Biochemist: The target is the SUMO-conjugating enzyme UBC9: MSGIAAGRLAEERKHWRKDHPFGFIAKPVKNADGTLNLFNWECAIPGRKDTIWEGGLYRIRMLFKDDFPSTPPKCKFEPPLFHPNVYPSGTVCLSLLDENKDWKPSISIKQLLIGIQDLLNHPNIEDPAQAEAYQIYCQNRAEYEKRVKKEAVKYAAELVQKQMLE

The starting minibinder is: RFSLRIVDRLLATVRRKIKRARETGSDDTRETLIEHARSLLSSAAQQLERAERSGSGSSRSRRRTRRHVRAAARELRDLLREFAQ

Modelled complex:
Amino acid sequence: MSGIAAGRLAEERKHWRKDHPFGFIAKPVKNADGTLNLFNWECAIPGRKDTIWEGGLYRIRMLFKDDFPSTPPKCKFEPPLFHPNVYPSGTVCLSLLDENKDWKPSISIKQLLIGIQDLLNHPNIEDPAQAEAYQIYCQNRAEYEKRVKKEAVKYAAELVQKQMLE
Amino acid sequence: RFSLRIVDRLLATVRRKIKRARETGSDDTRETLIEHARSLLSSAAQQLERAERSGSGSSRSRRRTRRHVRAAARELRDLLREFAQ
């Protein structure tokens, strides 16, 4: 068991519990025996105010490996989100989450979640992860916005908050 | 509606993933890149199939795009064989 990864993740949890952005959720899952699994976090990202994502709270799982923070976590929307840079599996395609691009060991869980929130309203057309949302985004912006607003209603923050408290 | 340009964009991303997978020394990174390439290739193939059913684009453009999908599939298959040892 990696002491460096576990130690860093314990510090991330400590900092998150003291101070985190309003509306965001990030917590390690509990094992069957009641102990915390610091390598598997249940998170949620609110849609930013004044964007078409507003009102939604989008569940995302962070999965860390034993060599964290040398490598970034795998981040998956569960269920998969309608977004050009989200794979059909739910996995997020973002340079901040790429060891060979913008990931740095100093990047915090908070910075990652904020970066993913920013990605929601700023799709990267150079690096598509799925066909449907990408096609609609590129060819019919009005339809794209309609589909995103349906996501915000489907994942209304009040509903998602209650689900995550259970 | 169905655009062959979208298929070409997805294929470009697939080829970049394959190139990175060949170059990385990390087995975990390679497997992740292969997983994503396979998913994107499947998406590209599905979009091409829809374009073929709807008659989108010219017959020549659809044939060219089909060749590109098949080439990417071969590259991915070769990559899997190379690292399956």

All structures and outcomes here come from a predictive model, not from measurement, and real binding may differ.

What happens in the first round, with p.Arg20Leu and p.Gln47Arg?

Structural biologist: The calculation strongly disfavors the pair. Originally, Arg20 in the binder's first helix forms a salt bridge with target Asp98, and Gln47 in its second helix rests on target Ala131. Leucine cannot keep that bridge, and arginine brings charge to a small nonpolar patch. Either could matter, but the mutant has no reliable pose to inspect.

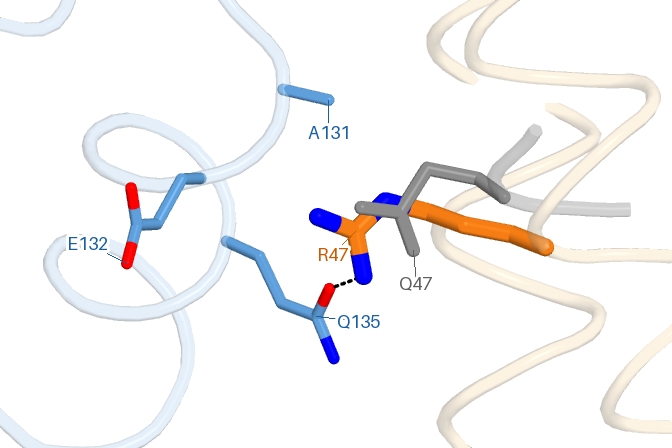
The p.Gln47Arg site near target Ala131, Glu132 and Gln135, with the old side chain gray, the new one orange and target residues blue. These views use one predicted model apiece and draw its polar contacts as dashes; some don't hold up in repeat predictions, and the text doesn't count them.

Biochemist: And p.Ile6Val with p.Leu10Phe?

Structural biologist: This is expected to be a much stronger binder, and becomes the working design. In the first helix, Val6 keeps isoleucine's contacts with target Tyr134 and Gln135. Where Leu10 meets only target Pro128 and Ala131, Phe10 also reaches Ala129, Gln130 and Tyr134. The broad ring plausibly covers this surface better, though the two mutations arrive together. Binder Lys17 loses its hydrogen bond to target Tyr87.

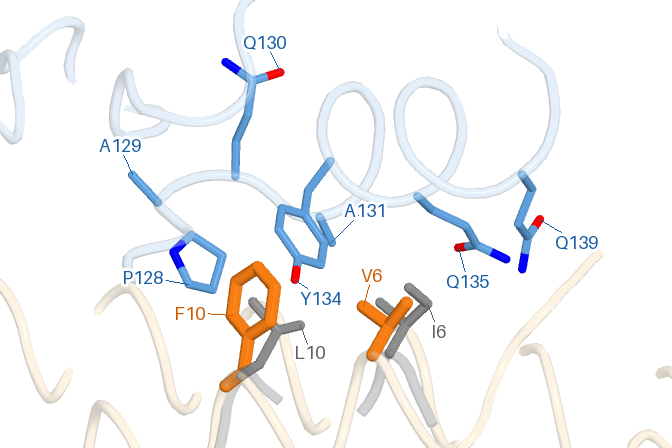
Mutations p.Leu10Phe and p.Ile6Val beside target Pro128, Ala131, Tyr134 and Gln135.

Biochemist: What about p.Ser3Leu, p.Val7Ile and p.Lys17His, all in the first helix?

Structural biologist: They are expected to reduce affinity. Binder Ser3 grazes target Gln135 and Gln139, whereas leucine grazes only Gln135. Position 7 makes no lasting contact, and His17, like lysine, only brushes target Tyr87. Binder Phe10 slips off target Ala129, but these small shifts identify no clear cause.

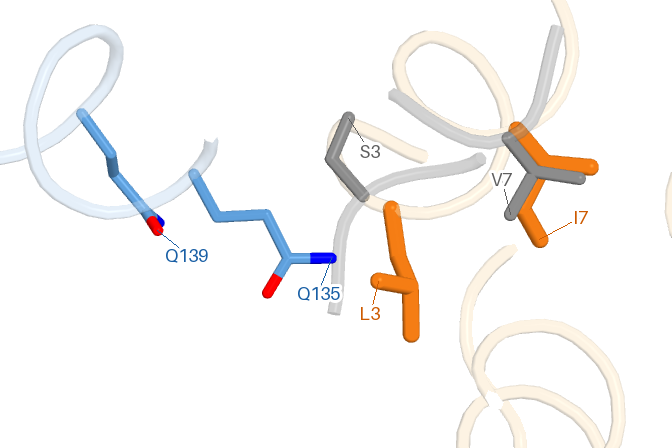
Mutations p.Ser3Leu and p.Val7Ile, shown with target Gln135 and Gln139.

Biochemist: Suppose p.Lys17His comes with p.Thr29Leu instead?

Structural biologist: That design is far less likely to bind, by the model. Binder His17 now hydrogen-bonds to target Tyr87, but Thr29 in the second helix trades its hydrogen bond to target Glu99 for mere packing. Leucine is probably a poor partner for a carboxylate, although its effect is not isolated.

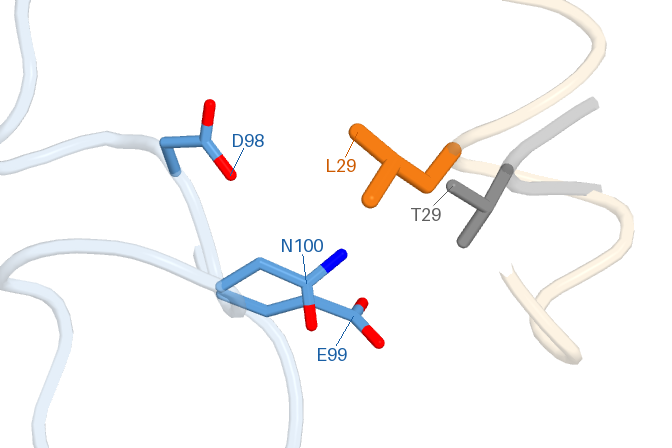
Mutation p.Thr29Leu beside target Asp98, Glu99 and Asn100.

Biochemist: How do p.Phe10Val and p.Glu35Gln fare?

Structural biologist: A weaker binder is expected. Val10 retains target Pro128, Ala131 and Tyr134 but not Ala129 or Gln130, suggesting it is too short to replace the ring. Binder position 35 loses a faint contact with target Lys74. Elsewhere, binder Leu40 leaves target Tyr87, and binder Arg16 loses its salt bridge to target Asp127.

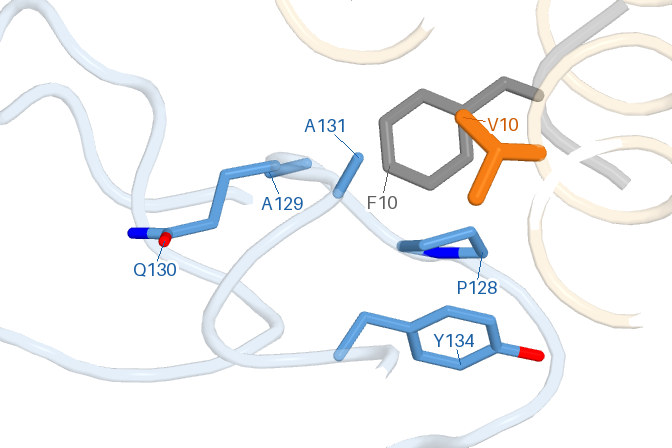
Mutation p.Phe10Val against target Pro128, Ala131 and Tyr134.

Biochemist: What do p.Ser3Leu, p.Phe10Leu and p.Asp28Glu do?

Structural biologist: Together they are expected to reduce affinity sharply. Leu10 holds only target Pro128 and Ala131, and Leu3 again misses target Gln139. In the second helix, Asp28 has a salt bridge to target Lys65, which the longer glutamate hardly reaches. Keeping a charge need not preserve its geometry.

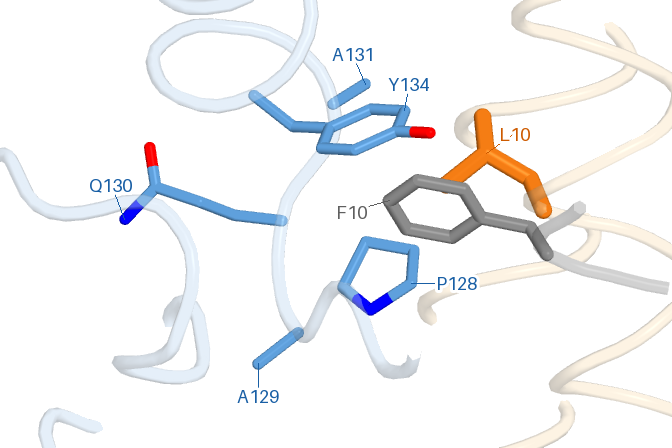
Mutation p.Phe10Leu with target Pro128 through Ala131 and Tyr134.

Biochemist: And p.Ser3Leu with p.Ser59Ala?

Structural biologist: The model makes binding much less likely and finds no dependable pose. Binder Ser59, in the third helix, has no stable target contact to lose. Suspicion falls on putting greasy Leu3 beside the target's polar Gln135 and Gln139, though an effect of Ala59 on the fold remains possible.

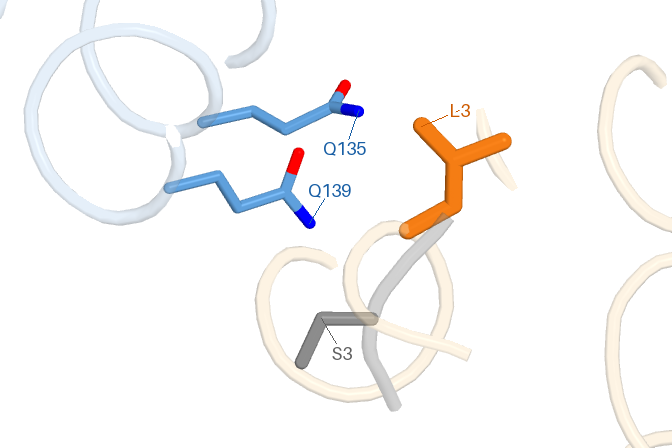
The p.Ser3Leu site near target Gln135 and Gln139.

Biochemist: What comes of p.Val6Ser, p.Leu40Val and p.Ser43Phe?

Structural biologist: They are heavily disfavored by the calculation, leaving the pose uncertain. In the working design, Val6 lies against target Tyr134 and Gln135, and Leu40 in the second helix against target Tyr87 and Ala129. Both mutations remove nonpolar surface. Phenylalanine at binder position 43 might also crowd target Pro88 and Ala131, which serine just skims.

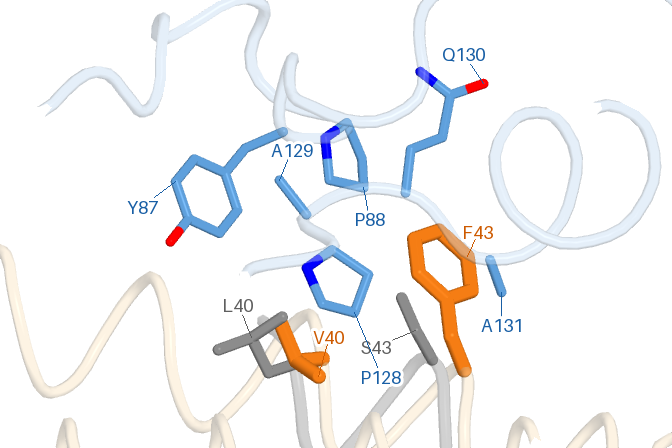
The p.Ser43Phe and p.Leu40Val sites near target Tyr87, Pro88, Ala129 and Ala131.

Biochemist: How about p.Ala12Thr with p.Lys17His?

Structural biologist: A much weaker binder is expected. Binder position 12 stays clear of the target, while His17 hydrogen-bonds to target Tyr87 and Phe10 loses target Ala129. The contacts hardly explain so large a drop. Threonine suits helices less than alanine, which might contribute.

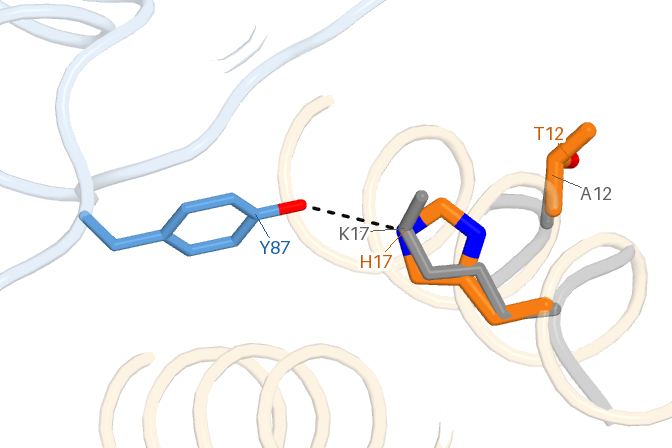
Mutations p.Lys17His and p.Ala12Thr, shown with target Tyr87.

Biochemist: What follows from p.Phe2Ser and p.Gln47Leu?

Structural biologist: They are expected to enhance affinity, and both enter the working design. Binder position 2, in the opening loop, swaps a glancing contact with target Gln135 for one with Gln139. Leu47 sits on target Ala131 as glutamine does, and is plausibly a better match for its methyl group, though Ser2 may share the credit. The gain comes despite binder Val6 leaving target Gln135 and Phe10 leaving Ala129, so neither contact seems essential.

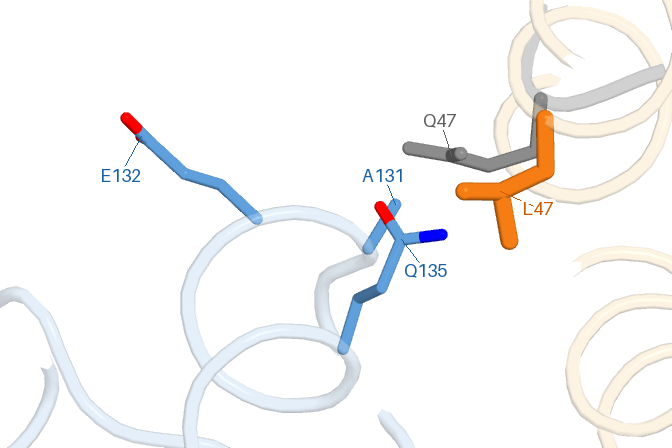
Mutation p.Gln47Leu beside target Ala131, Glu132 and Gln135.

Biochemist: And p.Phe10Leu with p.Arg15Glu?

Structural biologist: The calculation strongly disfavors them. Leu10 gives up target Gln130, while binder Leu47 leaves target Ala131 and Thr29 loses its bond to target Glu99. New contacts between binder Lys17 and target Tyr87 do not compensate. Binder position 15 makes no steady contact, so any effect of its charge reversal is presumably indirect.

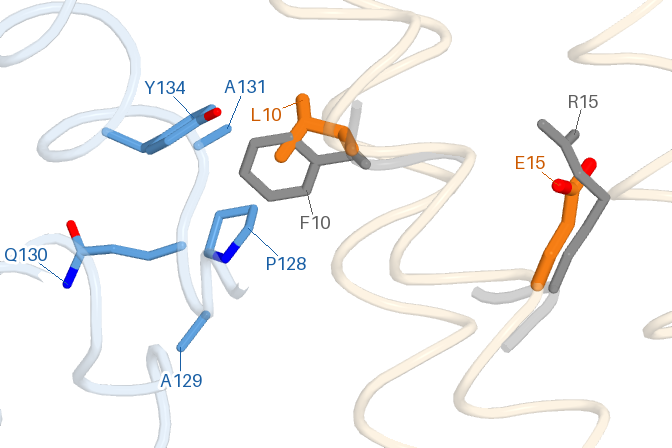
Mutations p.Phe10Leu and p.Arg15Glu, shown with target Pro128, Gln130, Ala131 and Tyr134.

Biochemist: What about p.Asp28Ser and p.Leu40Phe?

Structural biologist: Binding becomes far less likely, by the model, and no trustworthy pose emerges. Serine cannot reproduce binder Asp28's salt bridge to target Lys65, and phenylalanine may fit poorly where Leu40 meets target Tyr87 and Ala129.

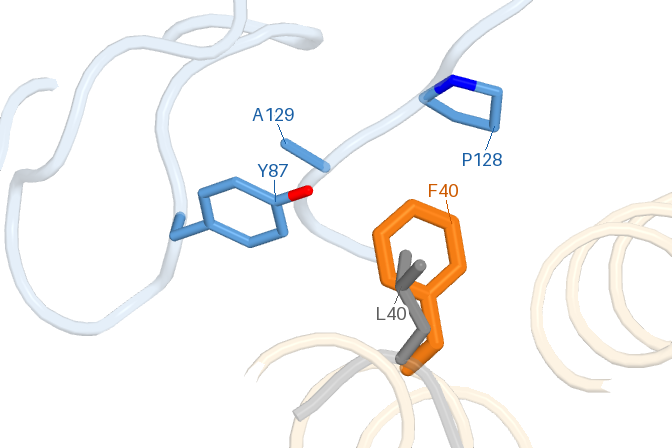
The p.Leu40Phe site near target Tyr87, Pro128 and Ala129.

Biochemist: How do p.Arg1Met, p.Phe10Leu and p.Arg50Gln turn out?

Structural biologist: The result is expected to be a weaker binder. Unlike the unengaged Arg1, Met1 packs against target Cys138, and its backbone hydrogen-bonds to target Gln139. However, Leu10 loses target Gln130 and Tyr134, binder Leu47 leaves target Ala131, and Gln50 lacks arginine's light touch on target Gln135.

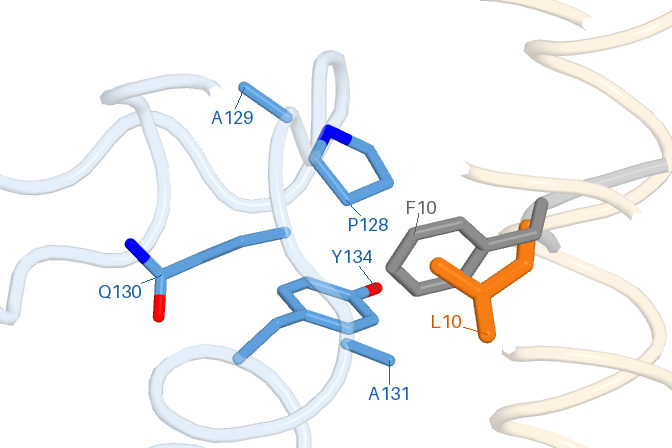
Mutation p.Phe10Leu facing target Pro128, Gln130, Ala131 and Tyr134.

Biochemist: And just p.Arg1Met with p.Phe10Leu?

Structural biologist: That too is expected to reduce affinity, so the drop does not require the mutation at binder position 50. Met1 makes the same new contacts, and Leu10 keeps target Tyr134 this time. It still misses target Gln130, and binder Leu47 again comes off Ala131, hinting that the ring helps seat both helices.

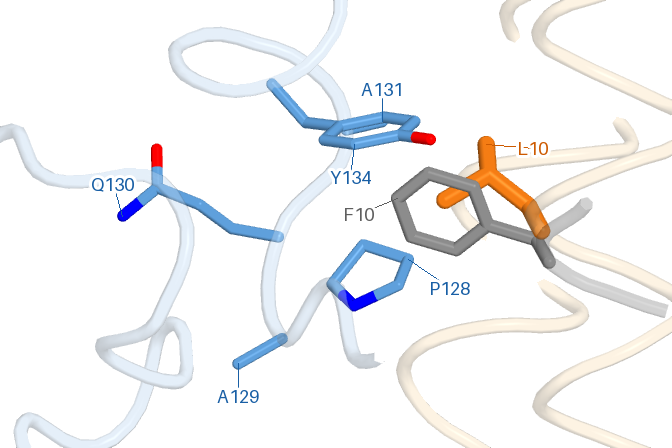
Mutation p.Phe10Leu with target Pro128 through Ala131 and Tyr134.

Biochemist: What if p.Arg1Met comes with p.Ser43Gly and p.Glu82Arg?

Structural biologist: The calculation favors this combination, which becomes the working design. Met1 again engages target Cys138 and Gln139, now with Phe10 in place, and binder Ser3 moves its hydrogen bond from target Gln135 to Gln139. Gly43, like serine, only skims target Ala131, and position 82 in the third helix stays off the target. Methionine's flexible, nonpolar chain against cysteine is the most visible explanation, but its contribution is not isolated.

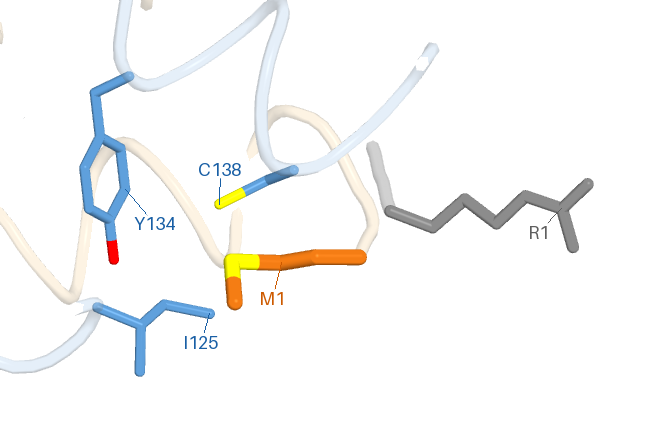
Mutation p.Arg1Met near target Ile125, Tyr134 and Cys138.

Biochemist: What happens with p.Ser3Asp and p.Leu40Ile?

Structural biologist: A large loss of affinity is expected. Asp3 keeps the hydrogen bond to target Gln139, but Ile40 exchanges target Tyr87 for Gln130 while retaining Ala129. Binder Phe10, Thr29 and Leu47 lose target Gln130, Glu99 and Ala131, respectively. Isoleucine's branching near the backbone may shift the fit, though aspartate's charge could also matter.

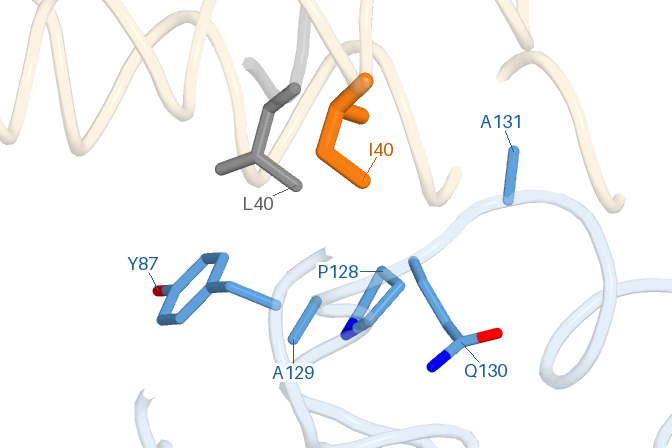
Mutation p.Leu40Ile among target Tyr87, Ala129 and Gln130.

Biochemist: And p.Leu40Met with p.Leu47His?

Structural biologist: This is expected to be a considerably weaker binder. Met40 keeps target Ala129 but moves from Tyr87 to Pro128. His47 adds a hydrogen bond to target Gln135 while abandoning leucine's contact with Ala131. Binder Phe10 and Thr29 again lose target Gln130 and Glu99. The leucines' nonpolar fit seems worth more than the added bond.

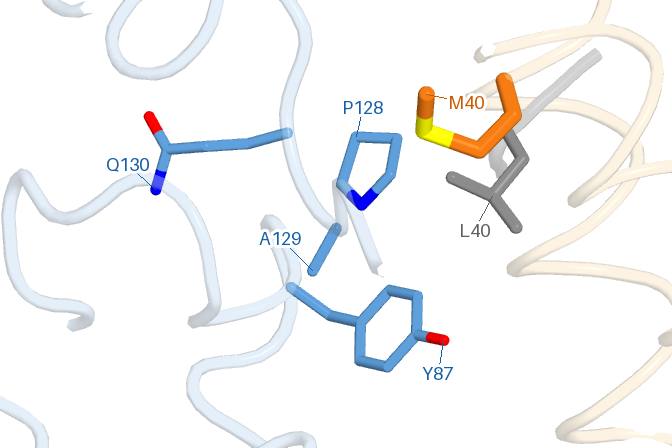
Mutation p.Leu40Met near target Tyr87, Pro128 and Ala129.

Biochemist: What about p.His36Leu and p.Gly57Ser?

Structural biologist: The design is less likely to bind, by the model. Leu36 in the second helix leans on target Tyr87 just as histidine does, and binder loop position 57 stays away from the target. Binder Thr29 loses its bond to target Glu99, while Arg16 gains a salt bridge to target Asp127. These contacts leave the cause unclear.

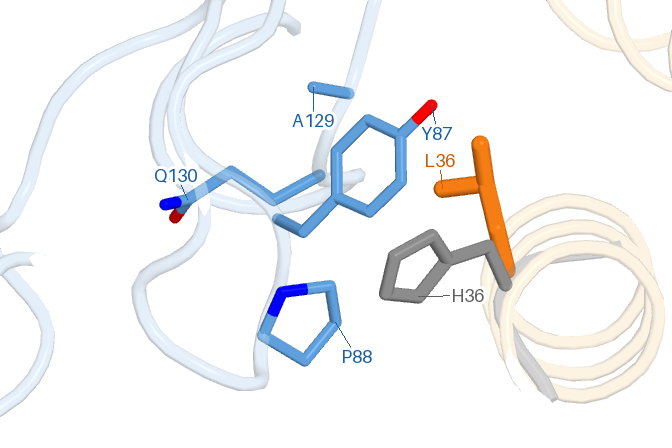
Mutation p.His36Leu near target Tyr87 and Pro88, with the old binder laid onto the new pose.

Biochemist: Which design comes out best overall?

Structural biologist: The one carrying p.Arg1Met, p.Phe2Ser, p.Ile6Val, p.Leu10Phe, p.Ser43Gly, p.Gln47Leu and p.Glu82Arg. It is expected to be a far stronger binder than the start, and its interface is predicted with confidence.

Its sequence is: MSSLRVVDRFLATVRRKIKRARETGSDDTRETLIEHARSLLSGAAQLLERAERSGSGSSRSRRRTRRHVRAAARELRDLLRRFAQ

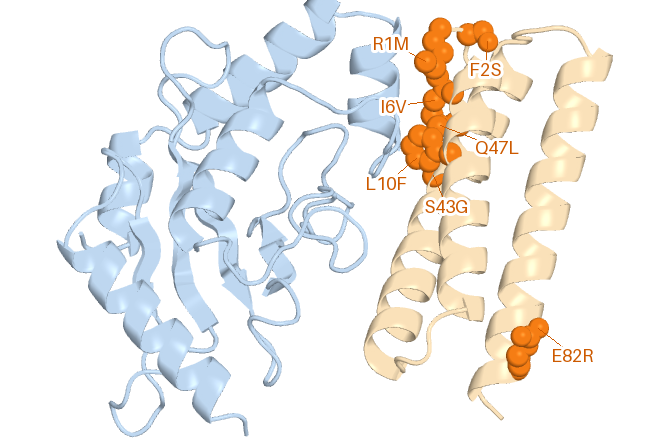
The final complex, with the target pale blue, the binder pale orange and side chains that differ from the start as orange spheres.

Biochemist: So what does this target want from a binder?

Structural biologist: The predictions favor a closely fitted nonpolar core. Binder Phe10 spreads its ring over target Pro128, Gln130, Ala131 and Tyr134. Around it, Val6 meets target Tyr134, His36 and Leu40 meet Tyr87, Leu40 also covers Ala129, Leu47 covers Ala131, and Met1 reaches Cys138.

At the rim, the favored design uses polar side chains. Binder Ser3 bonds to target Gln139, Thr29 to Glu99 and Arg50 to Gln135. Binder Arg9 and Arg20 pair with target Glu126 and Asp98, while Arg16 bonds to the Glu126 backbone.

The calculations argue against shrinking binder position 10, replacing Leu40 even with other nonpolar residues, putting arginine or histidine at 47, putting leucine at 3, 20 or 29, or using histidine at 17. Because these mutations all come in combinations, the recurring patterns at positions 10 and 40 are firmer guides than any single round.